# Designing a minibinder for a Heliobacterium Spo0A homolog

How can a small protein cover an oily patch while satisfying the polar groups around it? That is the problem posed by this site on the Stage 0 sporulation protein A homolog from Heliobacterium, where methionine, leucine and isoleucine lie among lysines, asparagines and a glutamate.

Target sequence: MGTSSDKKSENGKTIIQTDNSSVTVLLVEDNLMNQKLMKILLNKLGYKVDCVNNGLESLTAVTEHQYSLILMDIQMPIMDGLEATRNIRKNEHQYVKNTPIIAVSANRMDEYRDRCFAAGMNDYISKPIEIDELKTKLNYFLSKNCA

Starting binder, 71 residues: GEEERARAFYALSDDEKLAVLERLANSDDPRAQAALRYIGENLTEGMIQLLFYAYARYPREEGRVIERELP

In silico complex, binder last:
Amino acid sequence: MGTSSDKKSENGKTIIQTDNSSVTVLLVEDNLMNQKLMKILLNKLGYKVDCVNNGLESLTAVTEHQYSLILMDIQMPIMDGLEATRNIRKNEHQYVKNTPIIAVSANRMDEYRDRCFAAGMNDYISKPIEIDELKTKLNYFLSKNCA
Amino acid sequence: GEEERARAFYALSDDEKLAVLERLANSDDPRAQAALRYIGENLTEGMIQLLFYAYARYPREEGRVIERELP
């Protein structure tokens, strides 16, 4: 299943390949319609997507699969995105502990953004989702992981 | 059938599209799930962007579906 980062060219001819099929994004979102819209978008961008409905389920998911990036909604029942992130950052495995997490939230207040970063999130995007912004942030984190 | 229903979907306003998508997403009916897949495969990024905007205009109450705008 997952593809190791190597084998980019063979005979001096540059082959630019985007193998998004080896990239799986974890989407943590409690609203089914938002899940479906985001999954449709991410699939069109070439990513595999696993969806879970709350922060608690995200903790189980990261023990069962290695994700390249997590899109974490903040306001969710059972376990919110801040608590979920704190728990992910305490994981004993370095690849789980260091997984990029982009917060997704309707709240734009500076104090709330500071709380997201203090919990260990790597970036923040406001609702309504701007697709070009999301693509830029995904590319930033996923290309750094590949490089 | 599903194709005719999807064509009628694309003629709807963004608010109407959002209401239909939410109803389809919440249904256990296999026909609703098939319609949702067909619609999703034919949505453009621009249409998805407009749906994100429309969704932001309709506040939700703790997981409840907003139904007063549906026929």
């Amino acid at each position: 299943m997952g593809t190791s980062s190597d084998k980019k060219s063979e005979n001096g001819k540059t082959i630019i390949q985007t193998d998004n099929s080896s990239v799986t994004v974890l989407l943590v979102e409690d609203n089914l319609m938002n899940q479906k819209l985001m999954k449709i978008l991410l699939n069109k961008l070439g990513y595999k997507v696993d969806c879970v409905n709350n922060g608690l389920e995200s903790l189980t998911a990261v023990t069962e699969h290695q994700y390249s990036l997590i899109l974490m909604d903040i306001q969710m029942p059972i376990m919110d995105g801040l608590e979920a992130t704190r728990n992910i950052r305490k994981n004993e495995h370095q690849y789980v502990k260091n997984t990029p997490i982009i917060a997704v939230s309707a709240n734009r207040m500076d104090e709330y953004r500071d709380r997201c970063f203090a919990a260990g999130m790597n970036d923040y995007i406001s609702k309504p989702i701007e697709i070009d912004e999301l693509k830029t942030k995904l590319n930033y984190f996923l290309s750094k992981n590949c490089a | 059938g599903e194709e005719e229903r999807a064509r009628a979907f694309y003629a709807l306003s963004d608010d109407e599209k959002l209401a239909v998508l939410e109803r389809l997403a919440n249904s256990d009916d296999p026909r609703a799930q098939a319609a949702l897949r067909y619609i999703g495969e034919n949505l453009t990024e621009g249409m998805i962007q407009l749906l994100f905007y429309a969704y932001a205009r309709y506040p939700r109450e703790e997981g409840r579906v907003i139904e007063r705008e549906l026929p």

The binder begins with helix 4 across target L37, M38, L41 and I131, and helix 2 against target M33. Each step alters the baseline, meaning the best design so far. All structures and binding changes here come from computer prediction, with nothing measured in the lab.

## Step 1

Q: What happens with binder substitutions L51→Q and R60→E?

A: The variant is predicted to bind much more weakly, and no reliable pose emerges. In helix 4, L51 rests against target L37, while R60 in helix 5 only grazes target N31. A polar amide facing leucine is a plausible cause, but the charge reversal may also contribute.

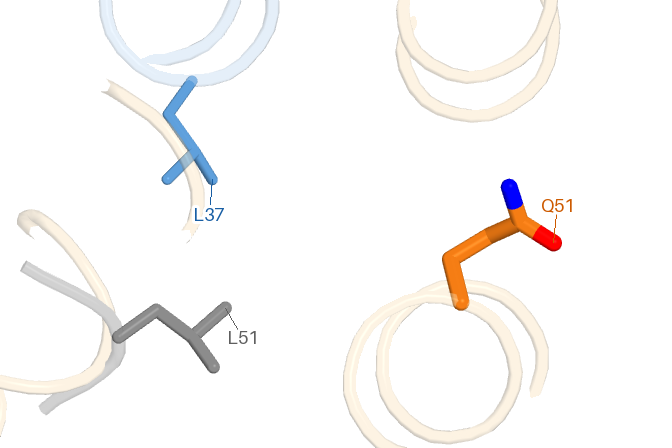
L51→Q near target L37, overlaid on the earlier pose, with the old side chain gray, the new one orange and target residues blue. Throughout, dashed lines are the polar contacts of just the one model drawn; the description keeps to bonds found in a majority of the models.

## Step 2

Q: How does L43→T, in the loop before helix 4, affect the binder?

A: It is predicted to destabilize the complex severely, leaving the binder's placement uncertain. L43 makes a backbone hydrogen bond to target K44. Threonine has the same backbone atoms, so its shorter, branched side chain may instead disturb the loop's shape or packing.

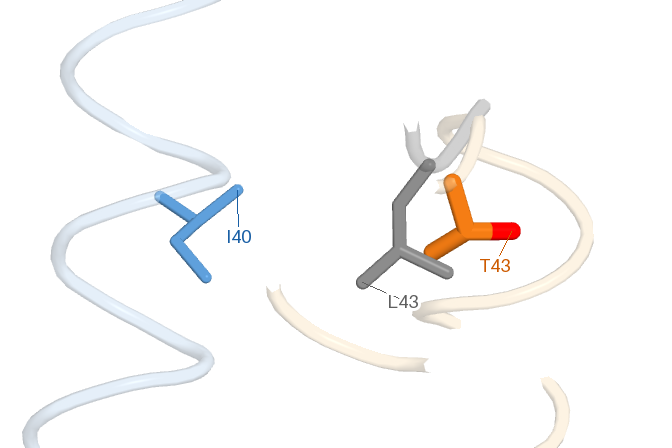
L43→T beside target I40.

## Step 3

Q: What does E45→R do in binder helix 4?

A: Predicted binding is sharply reduced, with no dependable pose. E45 forms a salt bridge with target K135. Arginine would put two positive charges together, which likely explains the loss.

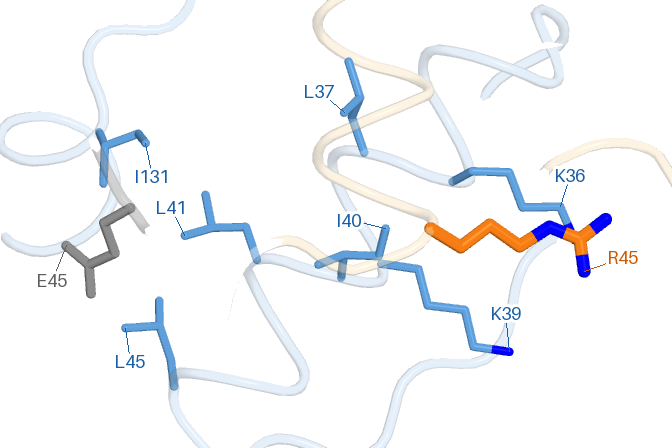
E45→R overlaid on the earlier pose, with target residues including L37, I40, L41 and I131.

## Step 4

Q: How do D14→N and Y53→R fare together?

A: The pair is predicted to bind more tightly and becomes the baseline. Position 14, in helix 2, has no consistent target contact either way. In helix 4, Y53 lies against target P128 and E130 and hydrogen-bonds to the latter. R53 keeps the proline contact and forms a salt bridge with E130.

Binder G40 also gains a backbone hydrogen bond to target K44, while binder E45 and Q49 settle against target I131 and E130, respectively. The new charge pairing is an appealing explanation, though neither substitution is tested alone.

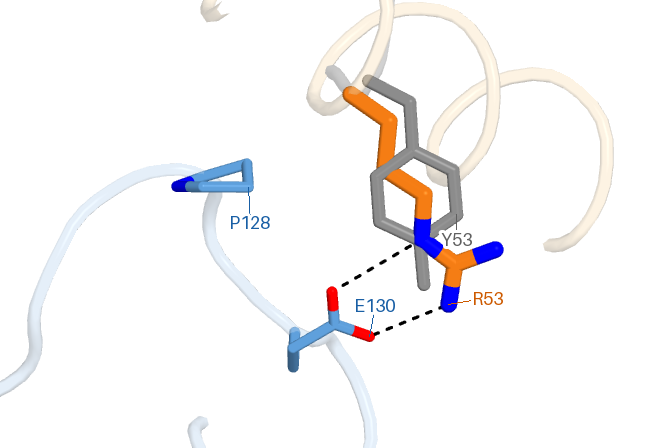
Y53→R with target P128 and E130.

## Step 5

Q: What follows from shortening a helix 5 side chain with E62→D?

A: This is a poorer predicted binder. The faint contact of E62 with target D30 disappears, as does the backbone bond from binder G40 to target K44. The charge is unchanged, and aspartate's weaker preference for helices is only a possible cause.

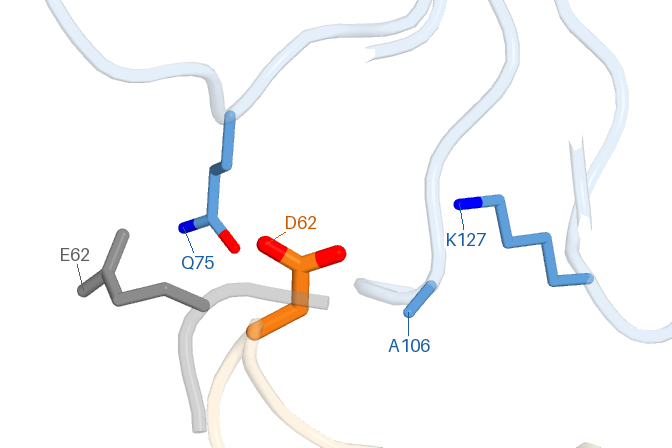
E62→D with target Q75, A106 and K127, the old binder overlaid on the new pose.

## Step 6

Q: What is the effect of I48→S with G63→V?

A: The variant comes out far behind in the prediction and lacks a trustworthy pose. I48, in helix 4, nestles among target L37, L41, K44 and I131, a space serine would fill poorly. G63, in helix 5, makes a backbone hydrogen bond to target N31, where valine could crowd the approach. Either change could be responsible.

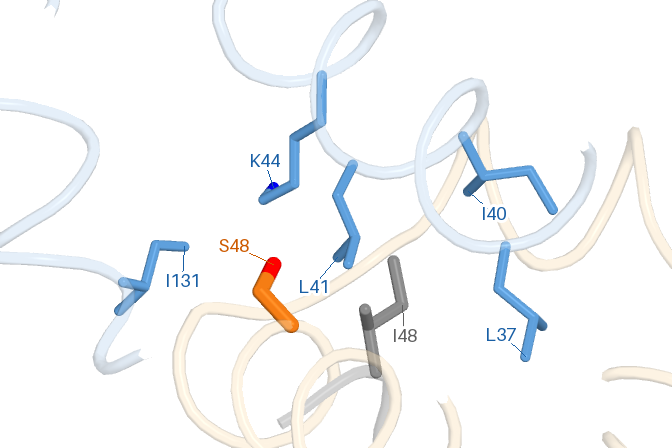
I48→S among target L37, I40, L41, K44 and I131.

## Step 7

Q: What comes of adding positive charge to helix 2 through A25→R and N26→K?

A: Predicted binding is greatly reduced. In the baseline, A25 sits against target L32 and M33, and N26 brushes L32. R25 merely skims L32, and K26 has no lasting contact. Binder E22 loses target M33, and binder G40 and E41 lose their backbone bonds to target K44. Long, charged side chains may fit badly against this nonpolar spot.

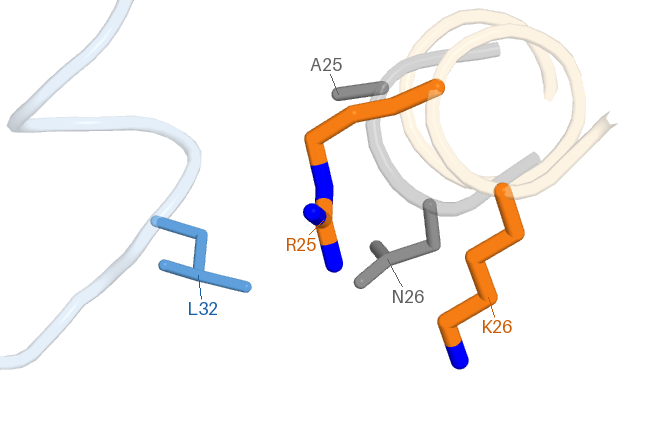
A25→R and N26→K near target L32, the old binder overlaid on the new pose.

## Step 8

Q: How does the binder respond to G40→A and E41→A in helix 3?

A: Predicted binding is essentially unchanged, so the baseline stays. Both alanines keep the backbone hydrogen bonds to target K44, which suggests these bonds do not need the original residues. A40 adds contact with target I40, while binder L36 loses contact with target K36.

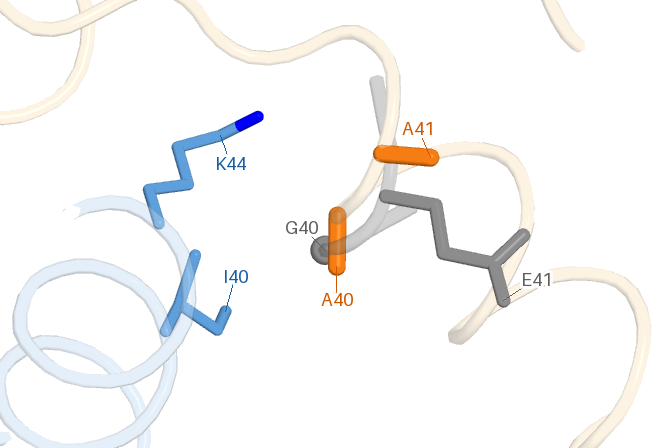
G40→A and E41→A with target I40 and K44.

## Step 9

Q: What does L21→V change in helix 2?

A: The result is a much poorer predicted binder. Both residues lie against target M33, so the contacts do not explain the drop. Valine is shorter and less suited to helices, and may weaken the binder's own packing.

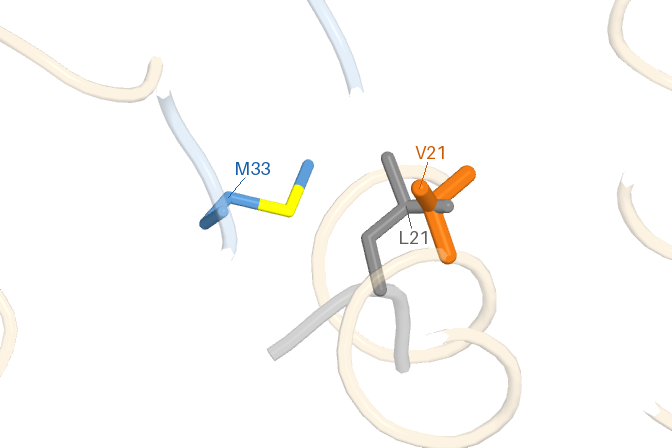
L21→V beside target M33.

## Step 10

Q: What happens when K17→R accompanies R53→Y?

A: The combination is predicted to destabilize the complex substantially. Position 17, in helix 2, has no regular target contact before or after. Restoring tyrosine trades the salt bridge with target E130 for packing and a hydrogen bond. Three binder residues also lose partners: G40 from target K44, Q49 from target E130 and F52 from target L41. Together with step 4, this points toward arginine at 53, although a second substitution again clouds the comparison.

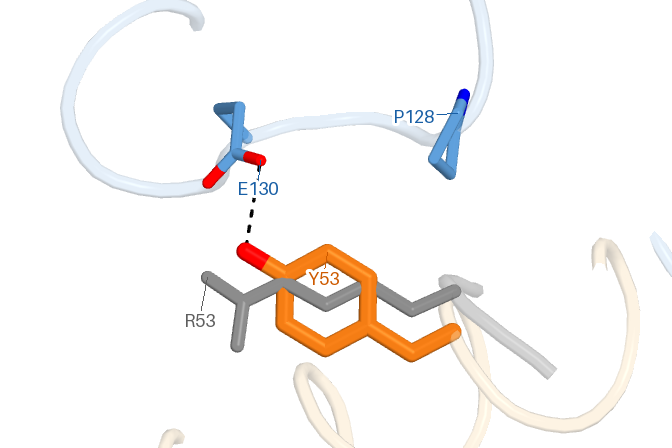
R53→Y with target P128 and E130.

## Step 11

Q: How do E45→R and Y55→F perform together in helix 4?

A: They are predicted to bind far more weakly, without a credible pose. E45 touches target I131 and pairs with target K135. Y55 lies along target N31, M33 and N34 and hydrogen-bonds to N31, which phenylalanine's side chain cannot do. Since E45→R alone causes a large predicted loss in step 3, the hydroxyl's importance remains unknown.

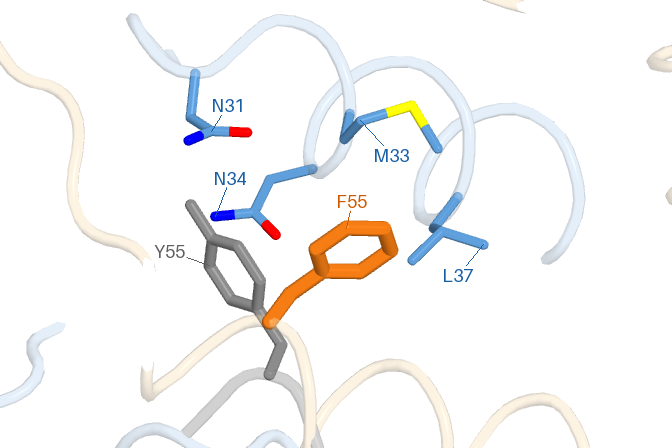
Y55→F with target N31, M33, N34 and L37.

## Step 12

Q: What does an aromatic ring do in helix 5, through R64→F?

A: The prediction comes out about level, and the substitution is not kept. R64 only just reaches target N31, whereas F64 leans on target M33. A ring suits methionine chemically, but this contact brings no evident net gain.

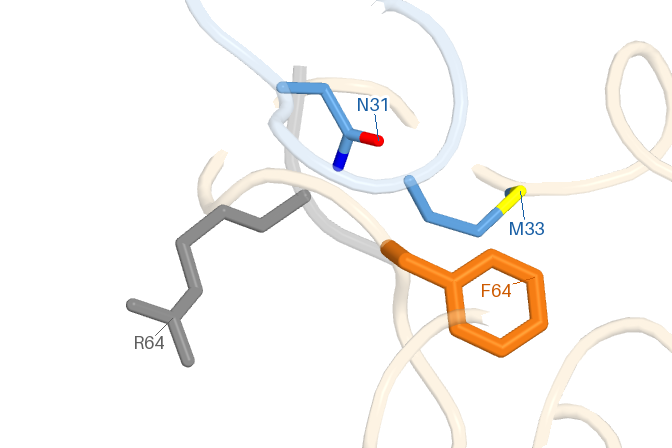
R64→F with target N31 and M33.

## Step 13

Q: What is the outcome of E22→D with E41→T?

A: The pair falls well behind in the prediction. Binder position 22, in helix 2, still touches target M33, and position 41, in helix 3, keeps its backbone bond to target K44. These contacts offer no explanation. Both new residues favor helices less than glutamate does, so local strain is possible.

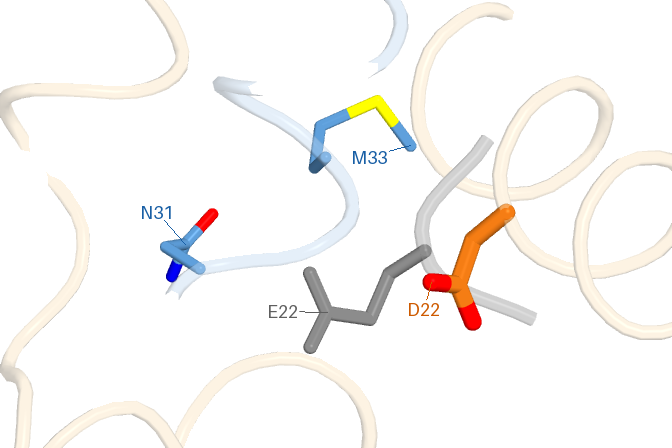
E22→D near target N31 and M33.

## Step 14

Q: How do the binder substitutions L36→T and L51→H turn out?

A: Predicted binding drops steeply, and no convincing pose remains. L36, in helix 3, lies against target K36, and L51 against target L37. As in step 1, a more polar residue at 51 accompanies a large predicted loss. This suggests a need for a hydrophobic side chain, though neither step isolates it.

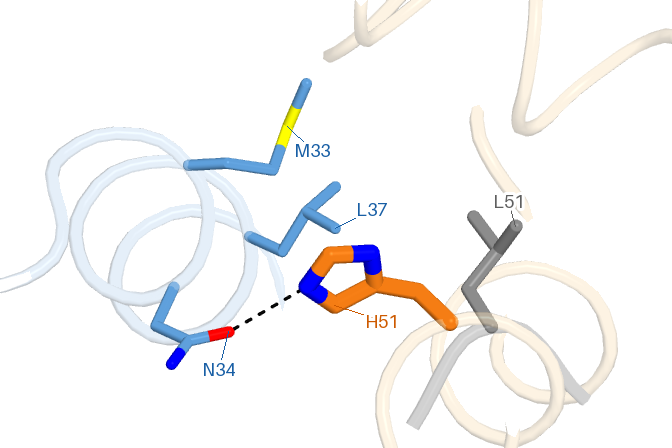
L51→H with target M33, N34 and L37.

## Step 15

Q: What happens at position 62 with E62→V?

A: Predicted binding is about the same, and the baseline is retained. V62 loses the faint contact with target D30, and the pose shifts. Binder L18, L21 and E22 leave target M33, while binder I66 meets target M33 and K36. Binder E45 also approaches the like charge of target D132.

Valine is no strong helix former either, so neither helix preference nor losing D30 readily accounts for step 5.

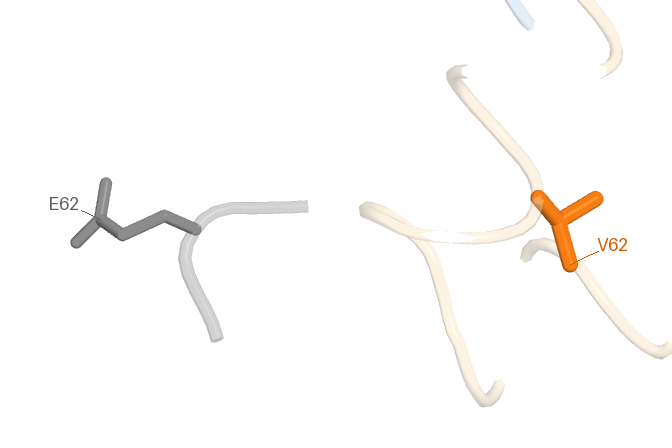
E62→V, the old binder overlaid on the new pose, with no target residue close enough to draw.

## Step 16

Q: What do A6→L in helix 1 and E67→Q in helix 5 do?

A: They come out ahead in the prediction and are carried forward. Neither position holds a steady target contact before or after. Binder L36, G40 and F52 even lose their respective contacts with target K36, K44 and L41. The contacts leave the gain unexplained, and an effect on the binder's own fold or charge is conjecture.

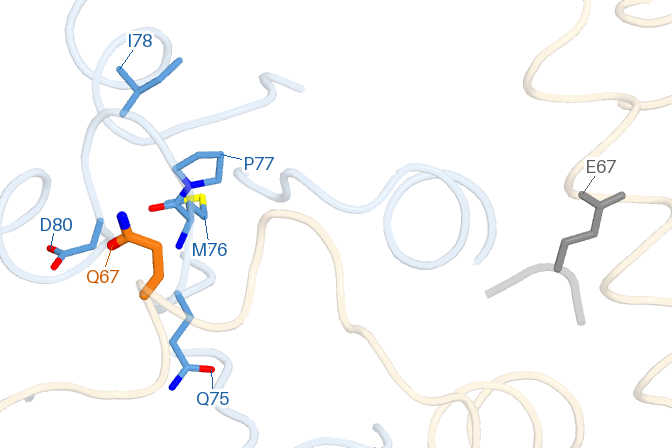
E67→Q with target Q75, M76, P77, I78 and D80, the old binder overlaid on the new pose.

## Step 17

Q: How does E69→M in helix 5 affect the complex?

A: It is predicted to stabilize the complex and becomes the baseline. Neither side chain contacts the target consistently, but the pose moves. Binder L18, L21 and E22 release target M33, and binder I66 settles onto target M33, K36 and L37. Methionine may act indirectly by helping helix 5 cover this patch. A similar exchange gives no gain in step 15, however, so the shift is an incomplete explanation.

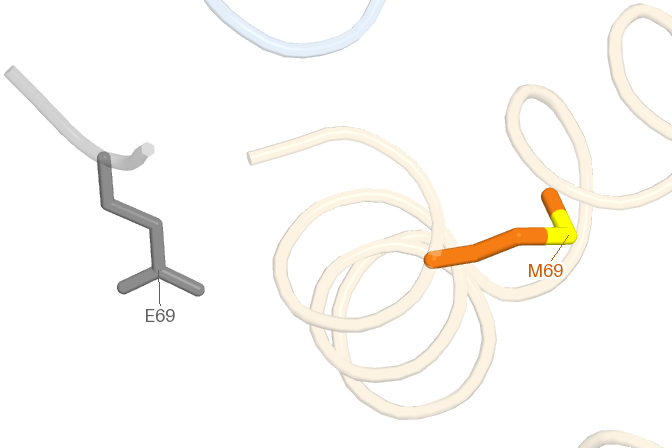
E69→M, the old binder overlaid on the new pose, with no target residue near enough to show.

## The final design

The best design combines A6→L, D14→N, Y53→R, E67→Q and E69→M. It is predicted to bind much more tightly than the starting binder, with a confidently modelled interface.

Final sequence: GEEERLRAFYALSNDEKLAVLERLANSDDPRAQAALRYIGENLTEGMIQLLFRAYARYPREEGRVIQRMLP

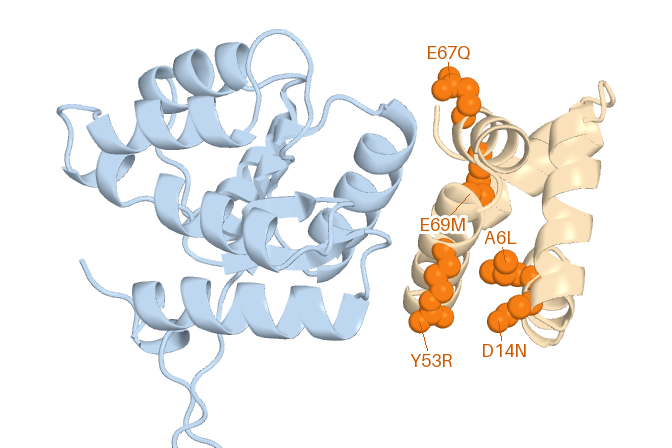
The final complex, with the target pale blue, the binder pale orange and side chains that differ from the start as orange spheres.

## What this target wants

The predictions favor a hydrophobic face on binder helix 4. I48 covers target L41 and I131, L51 meets target L37, and F52 spans target L37, M38, I129 and I131. Small A56 fits against target P128.

Around that face, they favor matched polar partners: an acid at binder 45 for target K135, and probably arginine at binder 53 for target E130. Binder Q49 hydrogen-bonds to the backbone of target I129 and I131, binder Y55 to target N31, and binder L43 through its backbone to target K44.

In the final model, the binder's tail covers the other edge. I66 and Q67 lie on target M33, while L70 and P71 make backbone hydrogen bonds to target K36.

The clearest substitutions to avoid are L21→V, L43→T and E45→R, each a large predicted loss alone, with a smaller penalty for E62→D. Paired substitutions also caution against polar residues at binder 48 and 51, and long positive side chains at 25 and 26. An added contact need not improve the prediction, and a position with no target contact still can.